Student: How does a nanobody grip a site made largely of β-strand, where backbone groups need hydrogen-bond partners and small nonpolar side chains lie beside acidic loops? The target is a peptidase A2 domain-containing protein from Pseudobacteroides cellulosolvens.

Target: MINISSKDGLIYVDATLMHGDRSITIKNALVDTGSSATVISRDIAHSLGMRPEPTDIINSVQGIGGSESVVEKKIDAISLDDVAATNFDIQVGAMNYGIDLDAIIGLDLLTACKVVMNLEAYTLTALKE

Starting nanobody: QVQLVESGGRLVQTGGSLRLSCAASGDTSSIDIMGWFRQAPGKEREFVAAIFWSDGSTYYADSVAGRFTISRDNAKNTVALQMNSLKPEDTAIYYCAAGPDKDNIIRFAYWGQGTQVTVSS

In silico complex, binder last:
Amino acid sequence: MINISSKDGLIYVDATLMHGDRSITIKNALVDTGSSATVISRDIAHSLGMRPEPTDIINSVQGIGGSESVVEKKIDAISLDDVAATNFDIQVGAMNYGIDLDAIIGLDLLTACKVVMNLEAYTLTALKE
Amino acid sequence: QVQLVESGGRLVQTGGSLRLSCAASGDTSSIDIMGWFRQAPGKEREFVAAIFWSDGSTYYADSVAGRFTISRDNAKNTVALQMNSLKPEDTAIYYCAAGPDKDNIIRFAYWGQGTQVTVSS
């Protein structure tokens, strides 16, 4: 079971990022089912040793407030408490959304981890299969 | 299934060292990752360190990087956590956790009962 919190009508989860023998835990990553992609800030990516490279893929991530250009990187693992996706395509962006935010957990990660959201209990549960 | 048993937790002084051990038994063929989490009183459980069984890759939380070292012994299905330069904020119950990696999804499906580490000033 993945622990979540609610603040001001938004849902947050802690996420642990693992890359290149480094690990950073982002407290209160925003859970956003309206985002097609999971996005981390450029500062977080830099701390993990991710650098811009000529072969980087540039994507567009859609949200209610419009689109954002992001750089795709492959992260070794991203974990939501007791479930993690490995070799995951994560997006790196500016994160200029008017709130202090280091990460957005999008549908790509939620579906990869087979997450069921229970809004009555404020839980995310990764299904076993 | 898999059973995990931690050992080695005790009281130590600030600046001291301690080695935790975790032994896995049962159907250990389903273990692709082993690691350590910790929970201090009044706080949520947090990641400490992990090791991937396939290639030996290790990962550490920023709060412990450079002070803690995770290691494995595949023949005995045992992982250890060497903890150096201990601080009072390292005081917690330390849990060993393990599980499979299936289709690039890791689940920490198996958990030990925990071992108490207390770091005094």
């Amino acid at each position: 079971m993945i622990n979540i919190s609610s603040k001001d009508g938004l849902i947050y989860v802690d996420a642990t990022l693992m890359h290149g023998d480094r690990s950073i835990t982002i407290k209160n990553a925003l859970v956003d089912t309206g985002s097609s992609a999971t996005v981390i800030s450029r500062d977080i990516a830099h701390s993990l040793g991710m650098r811009p490279e000529p072969t980087d893929i540039i994507n567009s991530v859609q949200g209610i407030g419009g689109s954002e250009s992001v750089v795709e990187k492959k992260i070794d693992a991203i974990s939501l408490d007791d479930v993690a996706a490995t070799n995951f395509d994560i997006q790196v962006g500016a994160m200029n959304y008017g709130i202090d935010l280091d990460a957005i957990i999008g549908l790509d990660l939620l579906t990869a981890c087979k997450v069921v959201m229970n809004l009555e209990a404020y839980t995310l549960t990764a299904l076993k299969e | 299934q898999v059973q995990l048993v931690e050992s080695g937790g005790r009281l130590v002084q600030t600046g001291g060292s301690l080695r935790l051990s975790c032994a896995a038994s049962g159907d250990t063929s389903s273990i692709d990752i082993m690691g350590w989490f910790r929970q201090a009183p009044g706080k949520e459980r947090e990641f400490v360190a992990a090791i991937f069984w396939s290639d030996g890759s290790t990962y550490y939380a920023d709060s412990v990087a450079g002070r803690f070292t995770i290691s494995r012994d595949n023949a005995k299905n045992t992982v250890a956590l060497q903890m150096n330069s201990l601080k009072p904020e390292d005081t917690a119950i330390y849990y060993c956790a393990a599980g499979p990696d299936k289709d690039n999804i890791i689940r920490f499906a198996y958990w030990g009962q925990g071992t108490q580490v207390t770091v005094s000033s």

Tutor: It has to match polar and nonpolar groups at once. In the starting model, the binder's CDR3 loop pairs backbone to backbone with target Asp82, Ala84 and Thr86, while CDR2 and the framework cover the area around target Met18. Every structure and effect here is computed, with no binding measured. Numbering is sequential along each chain, rather than by an antibody scheme.

Student: What does Y59R+K102L+N104L do to the binder?

Tutor: It is predicted to weaken binding greatly. Tyr59 in CDR2 rests against target Met18, His19 and Asp76, and hydrogen-bonds to that aspartate. In CDR3, Asn104 hydrogen-bonds to target Thr86, while Lys102 only grazes Glu129. Arginine lacks the ring and leucine lacks the polar amide, so either loss could matter. The mutant has no reliable pose to tell us which.

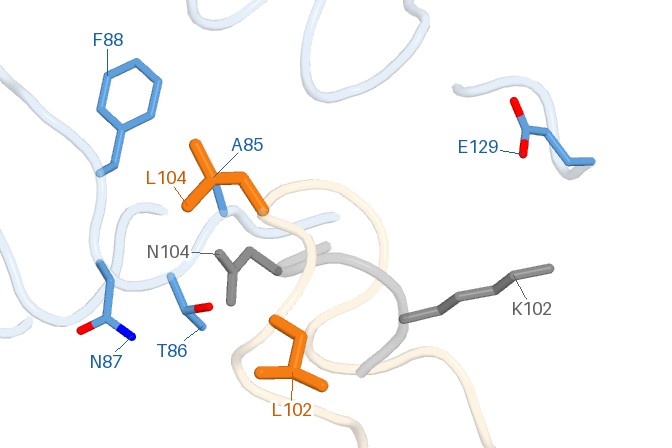
N104L and K102L near target Thr86 and Glu129, with old side chains gray, new ones orange and target residues blue. Dashes in these pictures mark polar contacts in a single prediction; the text counts only contacts that most of the models share.

Student: What about Y59Q+I106A+R107I?

Tutor: Predicted binding drops sharply, and the model cannot settle on a placement. Besides removing the Tyr59 ring, this mutant trims CDR3's Ile106, which lies against target Thr86. It also replaces Arg107, which leans on target Val83 and hydrogen-bonds to the backbone of Cys113 and Leu127. Isoleucine's side chain cannot donate such bonds, but the three effects cannot be separated.

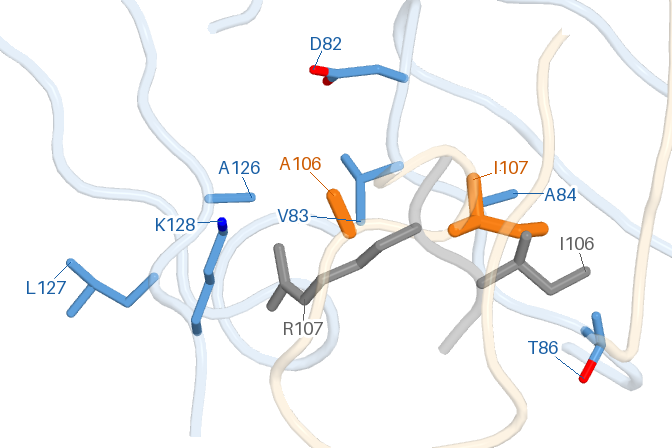
R107I and I106A overlaid on the earlier pose, near target Val83, Thr86 and Leu127.

Student: And T58V?

Tutor: Predicted binding is essentially unchanged, so the starting design remains the running best. In CDR2, threonine and the similarly shaped valine both just brush target Asp21, suggesting that the hydroxyl contributes little. Binder Arg107 loses its bond to target Cys113 without evident cost.

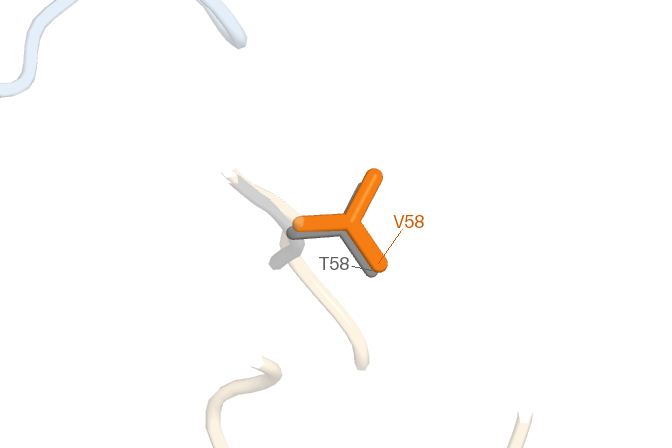
T58V, with no target residue near enough to be drawn.

Student: How does R107W+F108G fare?

Tutor: It is predicted to weaken binding severely, leaving no dependable pose. Binder Phe108 lies against target Asp82 and pairs with its backbone. Glycine removes the ring and may loosen that end of CDR3, while tryptophan puts a rigid bulk where Arg107 reaches for target backbone. Either could be responsible.

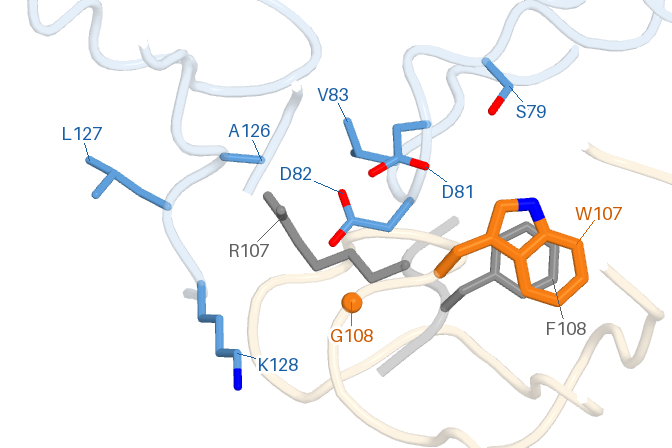
R107W and F108G overlaid on the earlier pose, near target Asp82, Val83 and Leu127.

Student: What happens with I106L alone?

Tutor: Binding is predicted to weaken, and the pose becomes uncertain. Binder Ile106 pairs its backbone with target Ala84 and sets its side chain against Thr86. Leucine is the same size but branches farther from the backbone. I infer that isoleucine's particular shape, which also suits an extended strand, matters beyond being nonpolar.

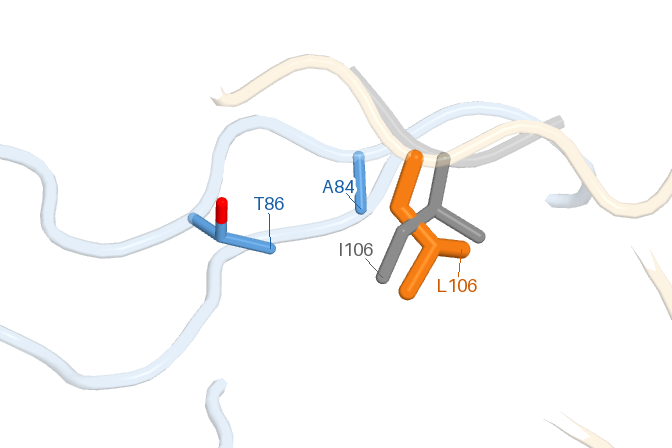
I106L beside target Ala84 and Thr86.

Student: What of T58N+K102F+I106R?

Tutor: This is predicted to weaken binding too, with no trustworthy new contacts to inspect. Binder Thr58 and Lys102 hardly meet the target, whereas Ile106 sits within the paired strand. A long, charged arginine there is the natural suspect, although it is not tested alone.

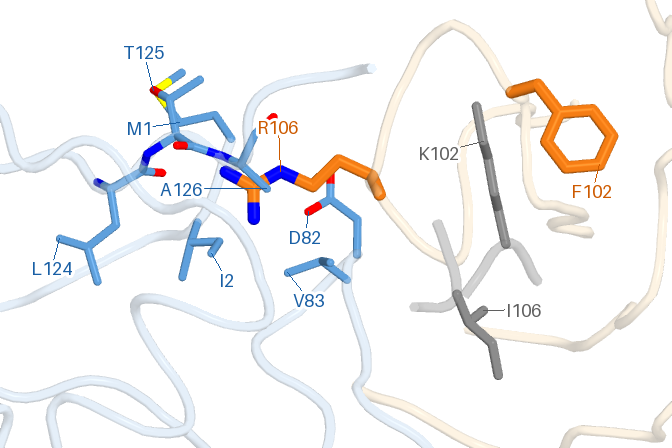
I106R and K102F overlaid on the earlier pose, with target Asp82, Val83 and Leu124 among the residues drawn.

Student: And I105L+R107S+F108Y?

Tutor: The prediction is weaker binding and an unresolved placement. Binder Ile105 fits against target Ala85 and Ala112, a small nonpolar patch between strand and helix. Leucine may fit it differently, serine is probably too short for Arg107's backbone partners, and tyrosine adds a hydroxyl to the ring beside target Asp82. No single change can be blamed.

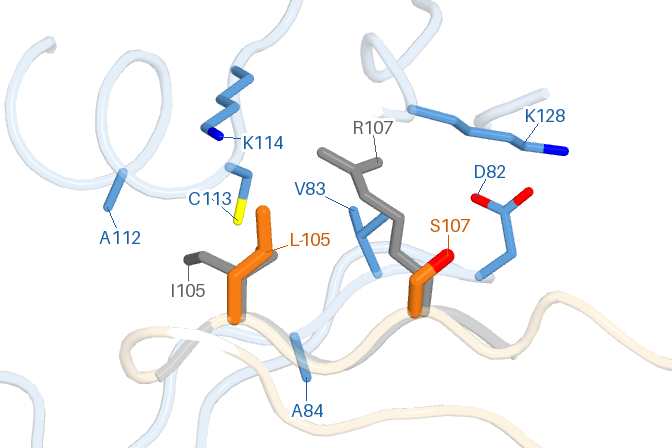
I105L and R107S near target Val83, Ala112 and Cys113.

Student: What does Y59Q do by itself?

Tutor: It is predicted to weaken binding drastically, and no convincing pose remains. Glutamine can still hydrogen-bond, but it cannot offer target Met18 and His19 a broad aromatic face. That points to the ring as important, and this change alone could account for the result of Y59Q+I106A+R107I.

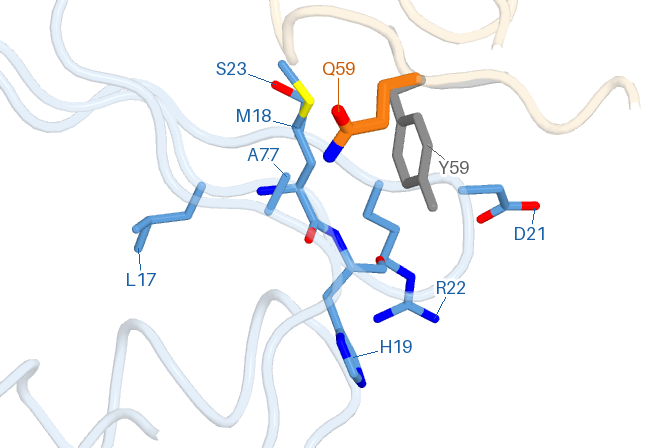
Y59Q overlaid on the earlier pose, near target Met18, His19 and Ala77.

Student: How about D101V+F108Y?

Tutor: The pair is predicted to strengthen binding and becomes the running best. Binder Tyr108 keeps phenylalanine's backbone pairing and side-chain contact with target Asp82. Asp101 only skims target Thr86, and Val101 has no lasting contact. Elsewhere, binder Ile106 gains contact with target Ala84, while Phe52 eases away from Thr86. Removing a charge from CDR3 may help it settle against an acidic target, but neither change is isolated.

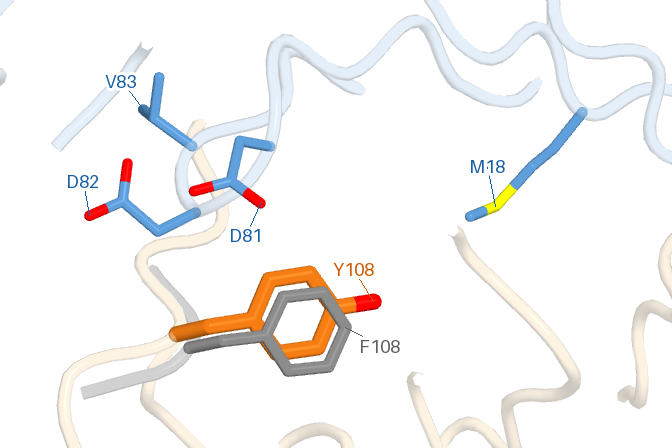
F108Y near target Asp81, Asp82 and Val83.

Student: On that background, what does T58K+Y108W do?

Tutor: A large loss of binding is predicted, without a reliable pose. Tryptophan may be too bulky where binder Tyr108 meets target Asp82. Lysine also brings length and charge to position 58, at the fringe near target Asp21, so the cause stays open.

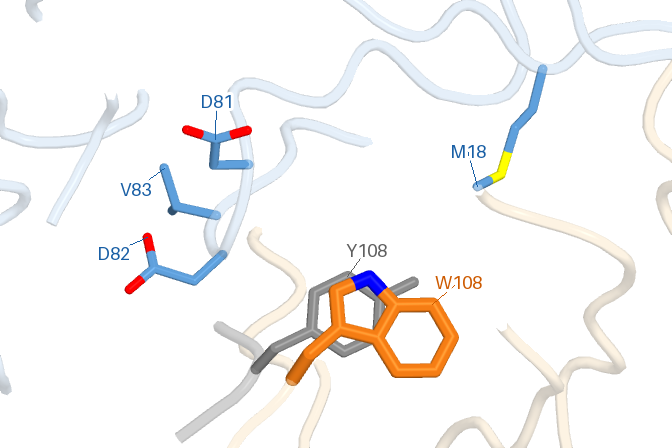
Y108W near target Asp81, Asp82 and Val83.

Student: And Y59Q+R107E+Y108L?

Tutor: It is predicted to weaken binding markedly, and the placement is unclear. The change at 59 is already costly alone. In the running best, binder Arg107 also forms a salt bridge with target Glu129, which glutamate would turn into repulsion. Leucine removes the ring beside target Asp82, though any added cost from these two changes is hidden.

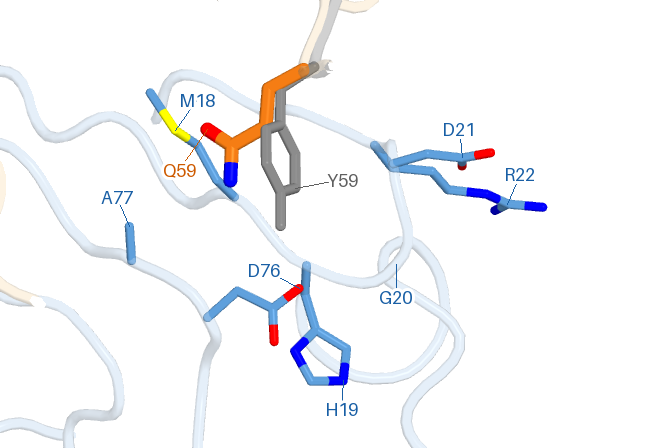
Y59Q overlaid on the earlier pose, near target Met18, His19 and Asp76.

Student: What about I33V, in CDR1?

Tutor: It is predicted to strengthen binding, and joins D101V+F108Y in the running best. Neither isoleucine nor valine touches the target consistently, and binder Asn104 loses some contact with target Thr86 while still hydrogen-bonding to it. The contacts do not explain the gain. The smaller side chain might alter how neighboring loops sit.

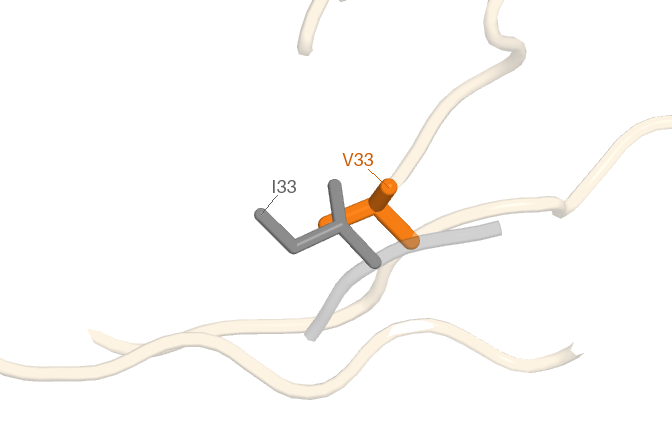
I33V, with no target residue within drawing range.

Student: How does N104R+I105L+R107N come out?

Tutor: Much weaker binding is predicted, with no settled pose. Binder Asn104 bonds to target Thr86, Ile105 covers Ala85 and Ala112, and Arg107 bonds to the backbone of Cys113. Lengthening the first side chain, reshaping the second and shortening the third may together disturb the strand pairing.

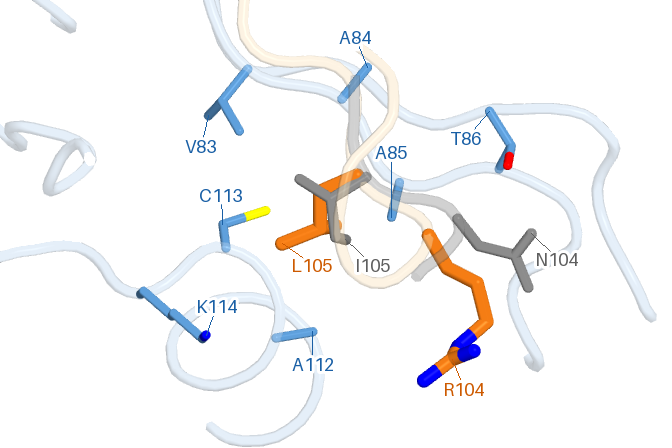
N104R and I105L overlaid on the earlier pose, near target Ala85, Thr86 and Ala112.

Student: And Y59N+N104Y+I106A?

Tutor: This mutant is predicted to weaken binding heavily and cannot be placed with confidence. Asparagine removes the ring on target Met18, and alanine gives up most of the side chain covering Ala84 and Thr86. Tyrosine at 104 could still pair through its backbone, but might crowd the spot. Their individual shares are unknown.

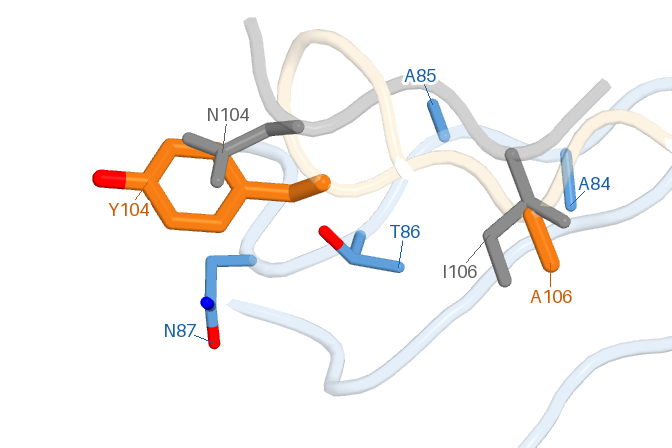
N104Y and I106A overlaid on the earlier pose, near target Ala84 and Thr86.

Student: What comes of S57I+Y108F?

Tutor: Predicted binding stays about level, so neither change is kept from this mutant. Position 57 in CDR2 has no steady target partner as serine or isoleucine. Phe108 meets target Asp82 just as tyrosine does, suggesting that the hydroxyl is dispensable. A salt bridge appears between binder Lys102 and target Glu129 without a net benefit.

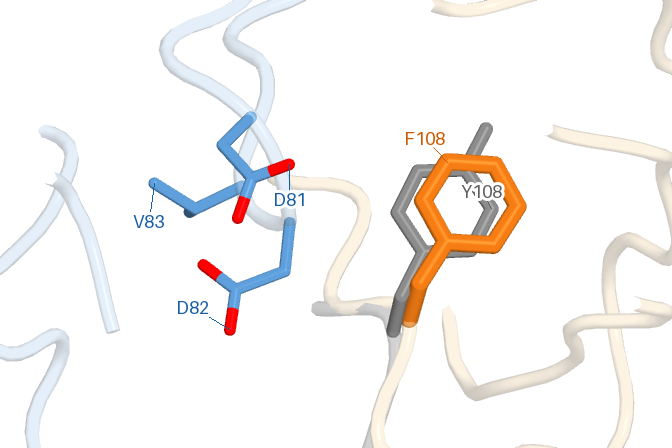
Y108F near target Asp81, Asp82 and Val83.

Student: What about F52S+W53M+S57I?

Tutor: These CDR2 changes are predicted to strengthen binding, and all three enter the running best. Phe52 only brushes target Thr86, Trp53 and Ser57 have no persistent contact, and neither do their replacements. Elsewhere, binder Tyr59 gains contact with target Ala77, Ile105 reaches Cys113, and Asp62 gains a backbone hydrogen bond with Ser23, while Glu44 leaves Asn3. Shedding bulky rings may let the binder seat better, but the credit belongs to the set.

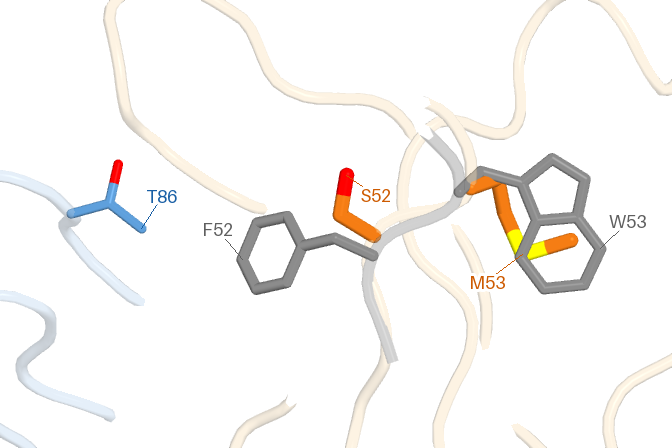
F52S and W53M near target Thr86.

Student: And V101P+I105Q+I106V?

Tutor: Predicted binding falls steeply, with no credible pose. Glutamine brings a polar amide to the patch of target Ala85, Ala112 and Cys113. Valine shortens the side chain over Ala84 and Thr86, and proline restricts the CDR3 backbone at a position without steady target contact. Any of these could contribute.

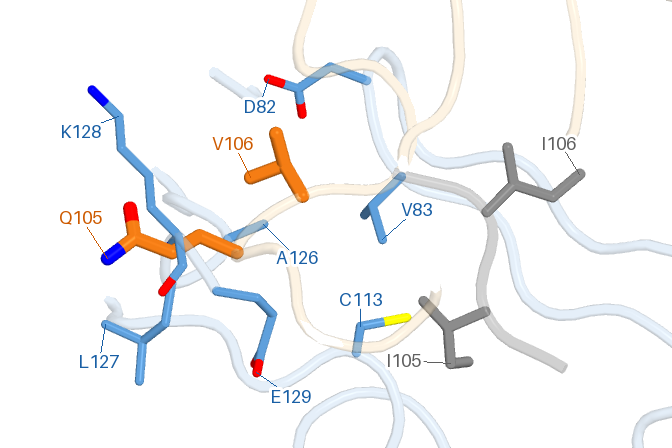
I105Q and I106V overlaid on the earlier pose, near target Val83, Cys113 and Leu127.

Student: Which design comes out best overall?

Tutor: The one carrying I33V+F52S+W53M+S57I+D101V+F108Y. It is predicted to bind far more strongly than the start, and its modelled interface is confident.

Final nanobody: QVQLVESGGRLVQTGGSLRLSCAASGDTSSIDVMGWFRQAPGKEREFVAAISMSDGITYYADSVAGRFTISRDNAKNTVALQMNSLKPEDTAIYYCAAGPVKDNIIRYAYWGQGTQVTVSS

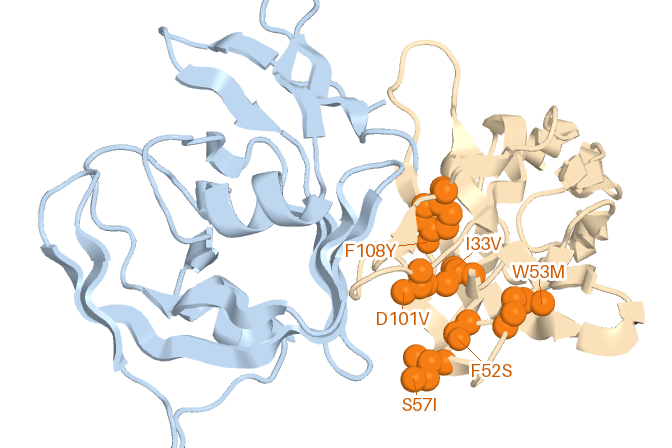
The whole final complex, with the target pale blue, the binder pale orange and side chains that differ from the start as orange spheres.

Student: So what does this target want from a binder?

Tutor: The predictions favor a CDR3 whose backbone at 104, 106 and 108 pairs with target Thr86, Ala84 and Asp82. They favor isoleucine at 106, where even leucine costs predicted binding, and phenylalanine or tyrosine at 108. Asn104, nonpolar Ile105 against target Ala85, Ala112 and Cys113, and Arg107 reaching the Cys113 backbone also look worth keeping, although they are only replaced in combinations.

Outside CDR3, the predictions favor the Tyr59 ring on target Met18, alongside framework Phe47. Binder Arg45 forms a salt bridge with target Asp81, and Tyr60 and Asp62 hydrogen-bond to Ser23. Like charges remain close between binder Glu44 and target Asp14, and between binder Arg107 and target Lys114, but any benefit from relieving them is untested.

The modelled gains come mostly with changes at positions that have little direct contact, including smaller side chains at 33, 52 and 53. The predictions favor tuning that periphery, and avoiding both loss of the ring at 59 and reshaping of the side chains along the paired strand.